# Fitting a nanobody to a Spo0A homolog

The surface this nanobody covers is a short strand flanked by helices, with leucine, phenylalanine and isoleucine side chains set among glutamates and glutamines. It belongs to a stage 0 sporulation protein A (Spo0A) homolog from Bacillota.

Target sequence: MNSEKKSQLKKILVVDDEDIIRDLMGEILTLLGYEPILCGSPVDSIQLYLERHDEISLIFIDMIMPEISGRQLFDEFMKIDPTKKVIVLSGYSMEHETQKLLEDGVSAFVQKPVSIKELSKIISENIG

Starting nanobody: EVQLVESGGGLVQAGGSLRLSCVASGITISNHLMAWYRQPPGNERDWVATIYKDYTIYADSVKGRFTVSRDNAKNTLYLQMNSLEPEDTATYYCWDKKNDIWGQGTLVTVSS

This is the structural model for those sequences.
Amino acid sequence: MNSEKKSQLKKILVVDDEDIIRDLMGEILTLLGYEPILCGSPVDSIQLYLERHDEISLIFIDMIMPEISGRQLFDEFMKIDPTKKVIVLSGYSMEHETQKLLEDGVSAFVQKPVSIKELSKIISENIG
Amino acid sequence: EVQLVESGGGLVQAGGSLRLSCVASGITISNHLMAWYRQPPGNERDWVATIYKDYTIYADSVKGRFTVSRDNAKNTLYLQMNSLEPEDTATYYCWDKKNDIWGQGTLVTVSS
Repeated sequence: MNSEKKSQLKKILVVDDEDIIRDLMGEILTLLGYEPILCGSPVDSIQLYLERHDEISLIFIDMIMPEISGRQLFDEFMKIDPTKKVIVLSGYSMEHETQKLLEDGVSAFVQKPVSIKELSKIISENIG
Repeated sequence: EVQLVESGGGLVQAGGSLRLSCVASGITISNHLMAWYRQPPGNERDWVATIYKDYTIYADSVKGRFTVSRDNAKNTLYLQMNSLEPEDTATYYCWDKKNDIWGQGTLVTVSS
């Protein structure tokens, strides 16, 4: 990384269609010293990732979203750039789907409701 | 080197309980994402339960009957199995995601 990129905050992509959760993640990530890239549309996030994957250090994907599930989005992201680590936001009753993603290369998961303390530890362990 | 060793399996009657242990050596498993799987005779390996930090998740077939836990001082993962049914008969394996390692398994047989 050149010196210009070294002076910028690491960028974390968050894909979640739920405004309240997405905004909360943005606030927490900013407080923790990261630059959040927030996307409420999983379809739009594919194009965003195609264009900006080199800039992104870590990805959060919600498990349930309209149009494209978290599983489908993970698969699309891995086709574009499989080198980035993905963490899933898991809700109640999503346990089997979460486990399948963990088996298939997702790095970790966060159970809702999101905790600043746990999020900080999970990010530090995965962002590299 | 890293090794996982399961124990605690055996023969039990339906309705009974067992506690399985998975002892890790060569690593400290605190905060690791770890899981229990089982392989019924003649079938594929099925996921049972996962523990990650303070989070636990369970397969629907065992929810409410099985509890996964961890004792950091003993570097040991546990599976408490209650209200056992013949369909729970399987070889049970523990898995550590970080190192992608499995134990050799412990056989649980539930008789009617």

All structures and binding outcomes here come from computation, and none has been measured. Residues are numbered sequentially along each chain, without an antibody numbering scheme. Each step changes one binder residue in the running best, initially the starting nanobody.

## 1. Methionine in place of Tyr52

Problem: Tyr52, in CDR2, rests against the target's Ala108, Phe109 and Ile122. What does methionine do here?

Solution: It is predicted to impair binding. No reliable pose emerges, but a flexible chain may cover this patch less well than a ring.

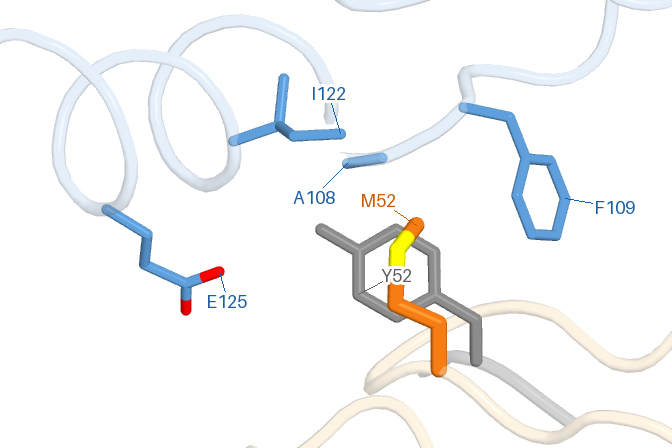
Methionine (orange) in place of Tyr52 (gray), with target residues Ala108, Phe109 and Ile122 in blue. Here and below, any dashes link polar atoms that lie close in one sampled model; the description keeps to bonds found in a majority of the models.

## 2. Asparagine in place of Ile57

Problem: Ile57, in CDR2, touches the target's Glu95 and Phe109. How does asparagine fare?

Solution: The modelled interface deteriorates sharply. The binder's placement is uncertain, though a polar amide probably makes a poor partner for Phe109.

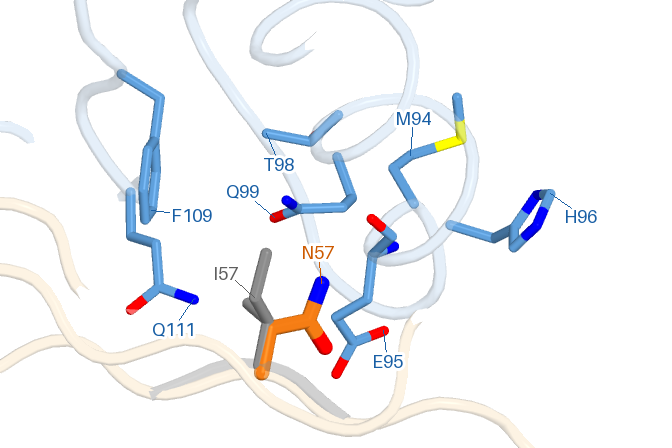
Asparagine in place of Ile57, overlaid on the earlier pose near target Glu95 and Phe109.

## 3. Methionine in place of Leu33

Problem: Leu33, in CDR1, lies against the target's Leu102 and Phe109. Does methionine suit them?

Solution: The change is predicted to impair binding and yields no dependable pose. A longer, unbranched chain may fit less snugly.

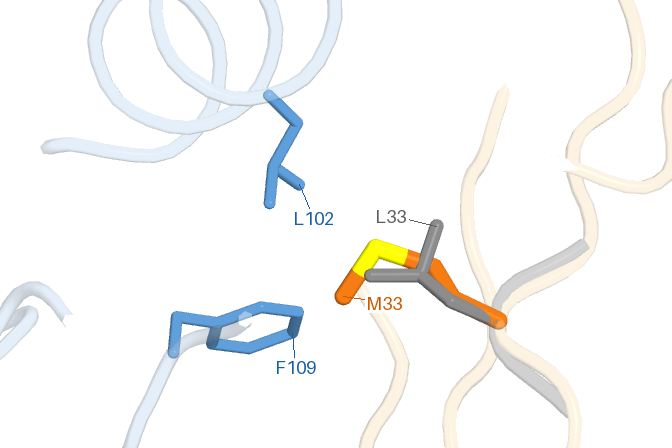
Methionine in place of Leu33, overlaid on the earlier pose near target Leu102 and Phe109.

## 4. Phenylalanine in place of Leu33

Problem: What if phenylalanine takes over Leu33's spot beside the target's Leu102 and Phe109?

Solution: The modelled interface deteriorates greatly. With no trustworthy pose, crowding by the ring is only an inference.

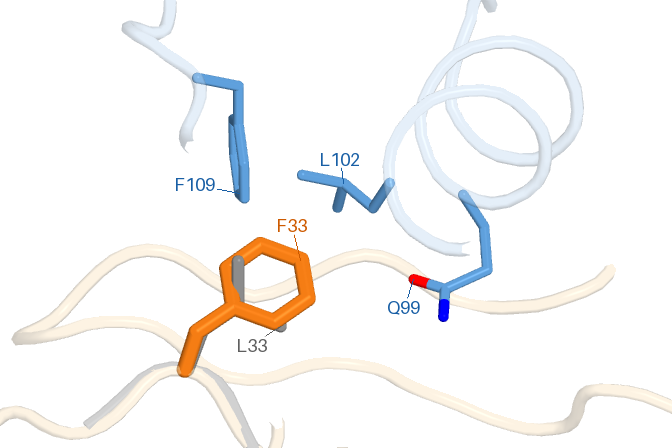
Phenylalanine in place of Leu33, overlaid on the earlier pose near target Gln99, Leu102 and Phe109.

## 5. Arginine in place of Ala35

Problem: Ala35, in CDR1, just grazes the target's Gln99. What follows from arginine?

Solution: It is predicted to impair binding severely. The binder finds no clear position, perhaps because a long, charged chain lacks room here.

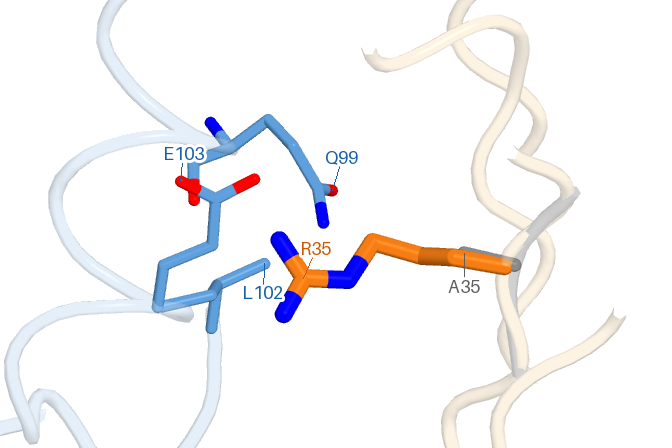
Arginine in place of Ala35, overlaid on the earlier pose near target Gln99, Leu102 and Glu103.

## 6. Tryptophan in place of Leu33

Problem: How does tryptophan compare with Leu33 against the target's Leu102 and Phe109?

Solution: The modelled interface deteriorates markedly, leaving the pose unresolved. As with phenylalanine, bulk is the likely cause.

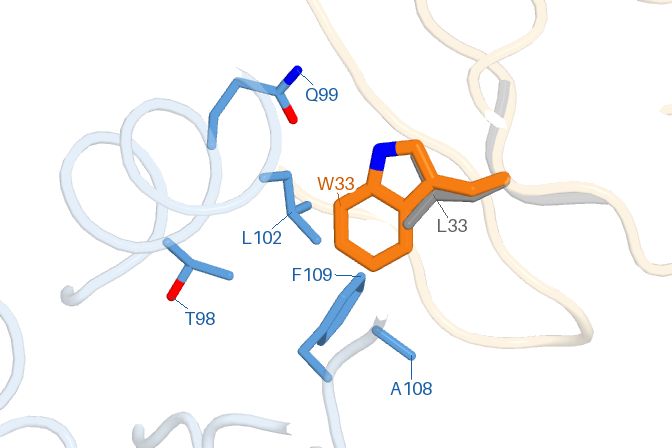
Tryptophan in place of Leu33, overlaid on the earlier pose near target Leu102, Ala108 and Phe109.

## 7. Tyrosine in place of Lys97

Problem: Lys97, in CDR3, hydrogen-bonds to the target backbone at Leu102 and Val106, and touches Leu102 and Ser107. What does tyrosine bring?

Solution: It is predicted to impair binding heavily. No firm pose results, but a rigid ring probably cannot reproduce lysine's backbone bonds.

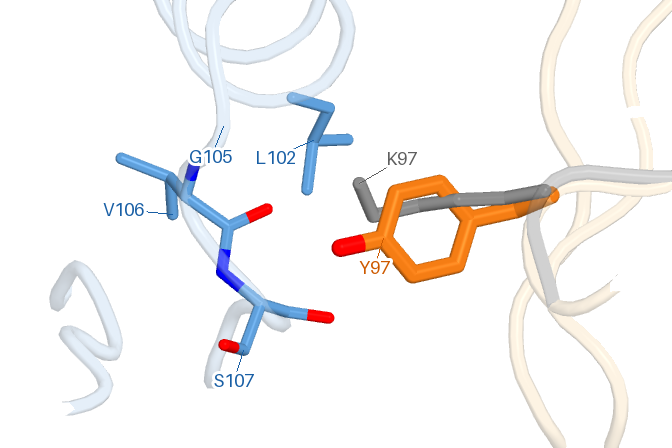
Tyrosine in place of Lys97, overlaid on the earlier pose near target Leu102, Val106 and Ser107.

## 8. Leucine in place of Tyr55

Problem: Tyr55, in CDR2, lies along the target's Phe109, Val110 and Gln111. Does leucine suit this strand?

Solution: The modelled interface deteriorates, and the pose becomes doubtful. Leucine may lack tyrosine's reach. The starting nanobody remains the running best.

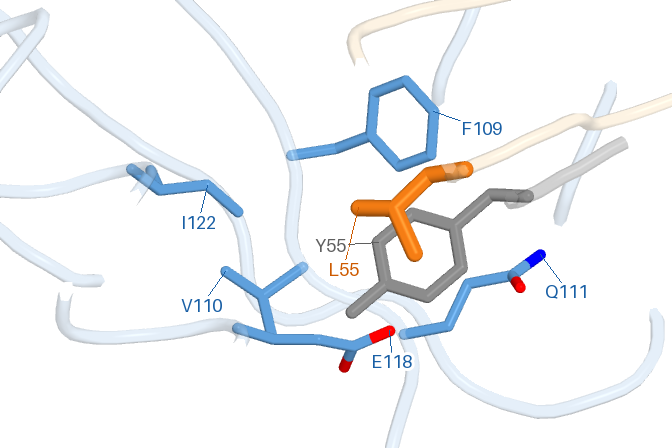
Leucine in place of Tyr55, beside target Phe109, Val110 and Gln111.

## 9. Leucine in place of Ile57

Problem: Ile57 meets the target's Glu95 and Phe109. How does its isomer leucine fare?

Solution: The modelled interface improves greatly, making this the running best. Leu57 keeps both contacts and adds the target's Thr98. Branching farther from the backbone seems to fill the space better while keeping it hydrophobic.

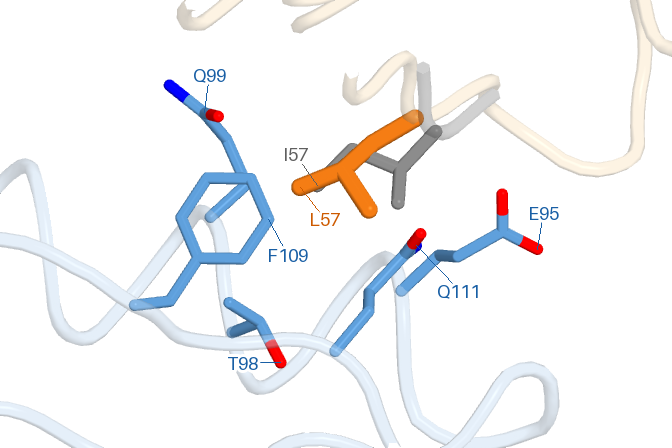
Leucine in place of Ile57, beside target Glu95, Thr98 and Phe109.

## 10. Arginine in place of Tyr52

Problem: Tyr52 covers the target's Ala108, Phe109 and Ile122. What happens with arginine?

Solution: The change is predicted to impair binding severely, with no credible pose. Like methionine, arginine removes the ring, and its charge probably suits this nonpolar patch poorly.

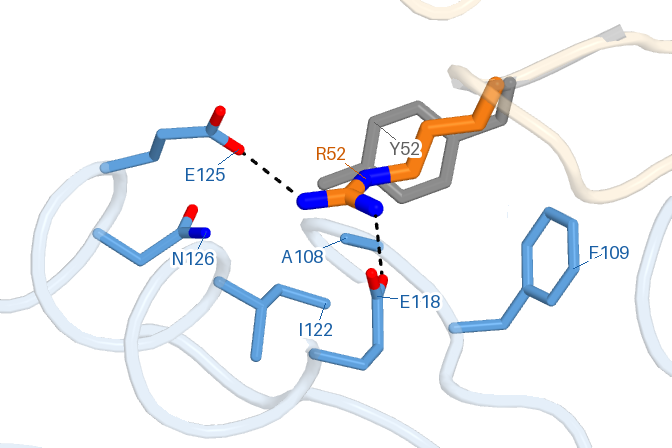
Arginine in place of Tyr52, beside target Ala108, Phe109 and Ile122.

## 11. Tyrosine in place of Lys53

Problem: Lys53, in CDR2, touches the target's Ile122 and forms a salt bridge with its Glu125. What does tyrosine do?

Solution: It is predicted to improve binding and joins Leu57 in the running best. Tyr53 leans on the target's Lys121 and Ile122 and hydrogen-bonds to Glu125. Broader packing and that bond apparently outweigh the lost salt bridge.

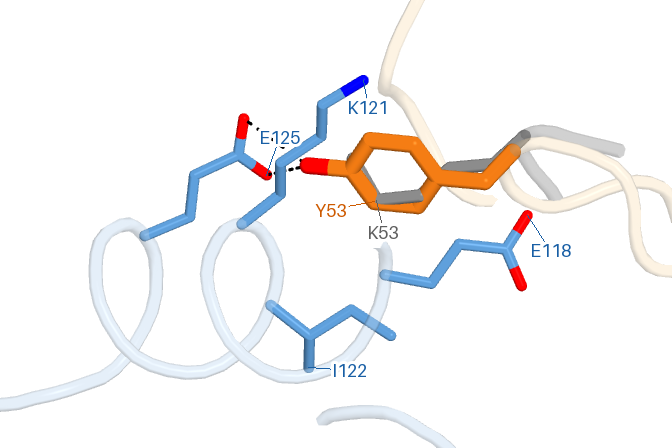
Tyrosine in place of Lys53, beside target Lys121, Ile122 and Glu125.

## 12. Isoleucine in place of Leu33

Problem: Leu33 contacts the target's Leu102 and Phe109. Does isoleucine suit this spot?

Solution: The modelled interface improves, and the change is carried forward. Ile33 keeps Leu102 and trades Phe109 for the target's Ala108. The site seems to prefer a compact chain, with branching near the backbone fitting best.

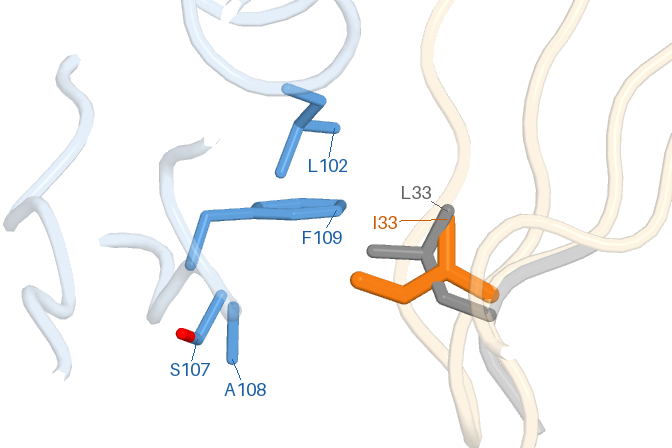
Isoleucine in place of Leu33, beside target Leu102, Ala108 and Phe109.

## 13. Glycine in place of Leu57

Problem: Leu57 sits against the target's Glu95, Thr98 and Phe109. What is the effect of glycine?

Solution: It is predicted to impair binding greatly. Gly57 only brushes the target's Met94, which binder Thr50 now also contacts. Target Glu95 loses its backbone hydrogen bond with binder Tyr58 and its salt bridge with binder Lys63. Leucine probably both fills space and steadies its neighbours.

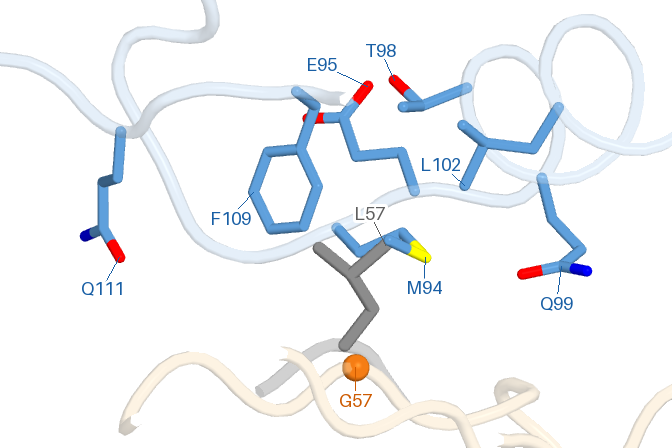
Glycine in place of Leu57, beside target Met94, Glu95, Thr98 and Phe109.

## 14. Histidine in place of Tyr55

Problem: In the running best, Tyr55 touches the target's Phe109, Val110, Gln111 and Glu118, hydrogen-bonding to the last. How does histidine compare?

Solution: The modelled interface deteriorates sharply. His55 keeps the strand contacts and hydrogen-bonds to Glu118 and the Gln111 backbone, while binder Thr50 gains contact with Phe109. These contacts do not explain the drop. It may partly arise at binder Lys97, which loses its bond to target Leu102 and its contact with Ser107.

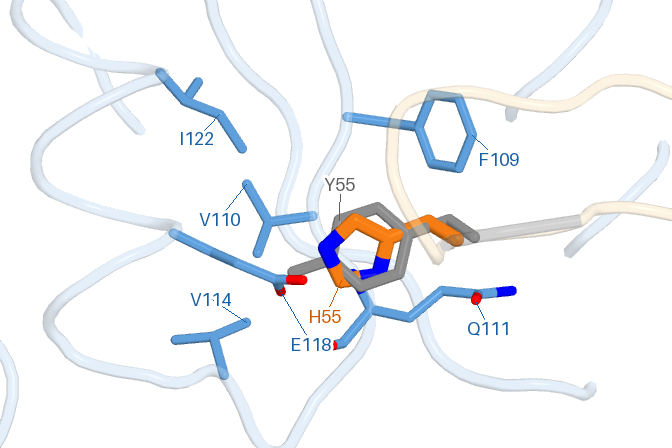
Histidine in place of Tyr55, beside target Phe109, Val110, Gln111 and Glu118.

## 15. Proline in place of Tyr55

Problem: Tyr55 spans the target's Phe109 to Gln111 and reaches Glu118. What does proline do?

Solution: It is predicted to impair binding markedly. Pro55 retains Phe109 and Gln111 but loses Val110 and Glu118, probably because it is short and has no hydroxyl.

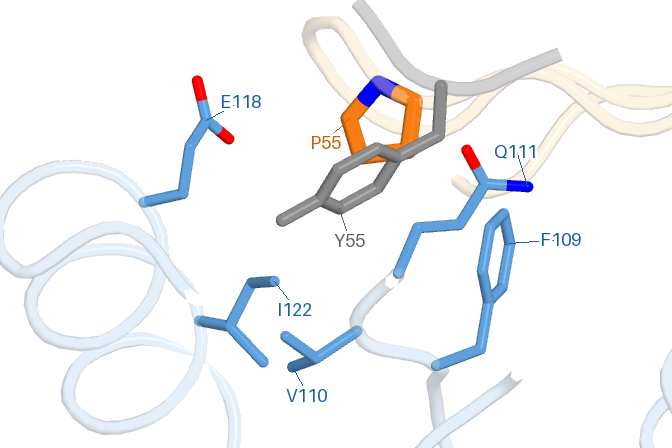
Proline in place of Tyr55, beside target Phe109, Gln111 and Glu118.

## 16. Glutamate in place of Thr50

Problem: Thr50, in CDR2, hydrogen-bonds to the target's Gln99. How does glutamate fare?

Solution: The modelled interface deteriorates greatly, with no settled pose. Burying a larger, charged group near the target's Leu102 and Phe109 may be costly.

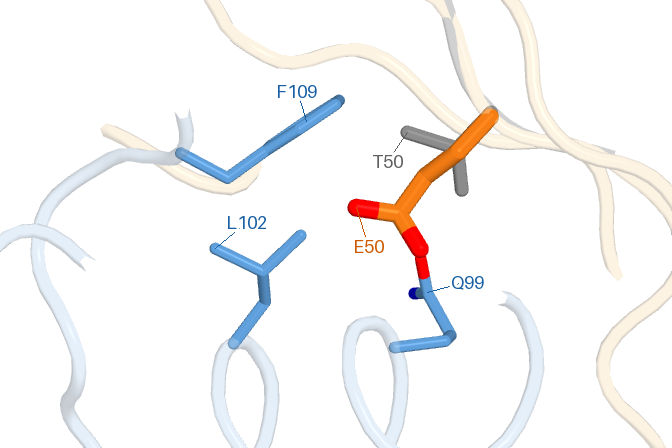
Glutamate in place of Thr50, overlaid on the earlier pose near target Gln99, Leu102 and Phe109.

## 17. Isoleucine in place of Tyr55

Problem: What happens when isoleucine takes Tyr55's position against the target's Phe109, Val110, Gln111 and Glu118?

Solution: The change is predicted to impair binding severely. Ile55 touches only Phe109 and Gln111. Binder Tyr53 loses target Ile122, and binder Thr56 loses its backbone hydrogen bond to Gln111. Binder Asp54 no longer sits near the like-charged Glu118, but that relief seems too small to offset a loosened loop.

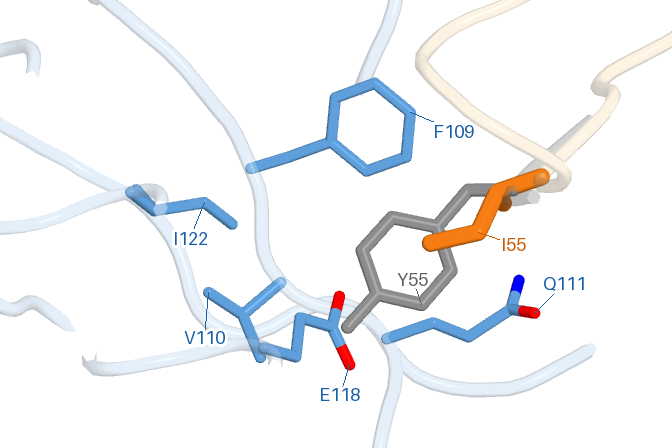
Isoleucine in place of Tyr55, beside target Phe109, Gln111 and Glu118.

## What this target wants

The best design overall carries isoleucine in place of Leu33, tyrosine in place of Lys53 and leucine in place of Ile57. Together they are predicted to improve binding greatly over the start, with a confidently modelled interface.

Final sequence: EVQLVESGGGLVQAGGSLRLSCVASGITISNHIMAWYRQPPGNERDWVATIYYDYTLYADSVKGRFTVSRDNAKNTLYLQMNSLEPEDTATYYCWDKKNDIWGQGTLVTVSS

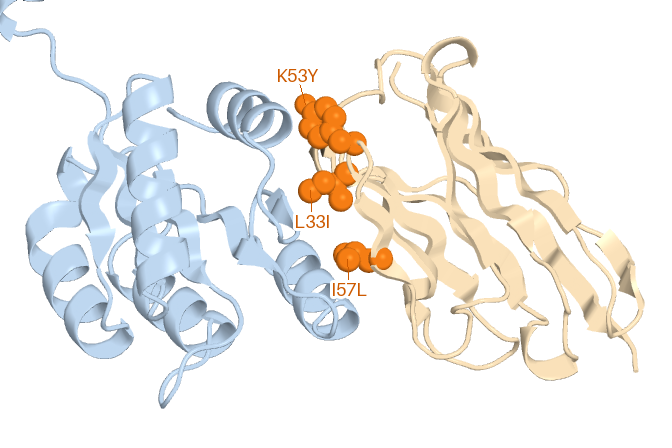
The final complex, with the target pale blue, the binder pale orange and the changed side chains as orange spheres.

The predictions favor branched hydrophobic side chains of precise shape: isoleucine at binder position 33, against target Leu102 and Ala108, and leucine at 57, against target Glu95, Thr98 and Phe109. They also favor tyrosines at binder positions 52, 53 and 55, which together cover the target's strand and the helix bearing Glu118, Ile122 and Glu125.

Polar contacts complete the modelled interface. Binder Thr50 bonds to target Gln99, and binder Lys97 to the target backbone. The framework's Tyr37, Trp47 and Lys63 engage the target helix from Glu95 to Glu103, though no step tests them.

On the binder, the predictions argue against methionine or aromatic rings at 33, asparagine or glycine at 57, larger charged residues at 35 and 50, tyrosine at 97, and giving up either Tyr52 or Tyr55.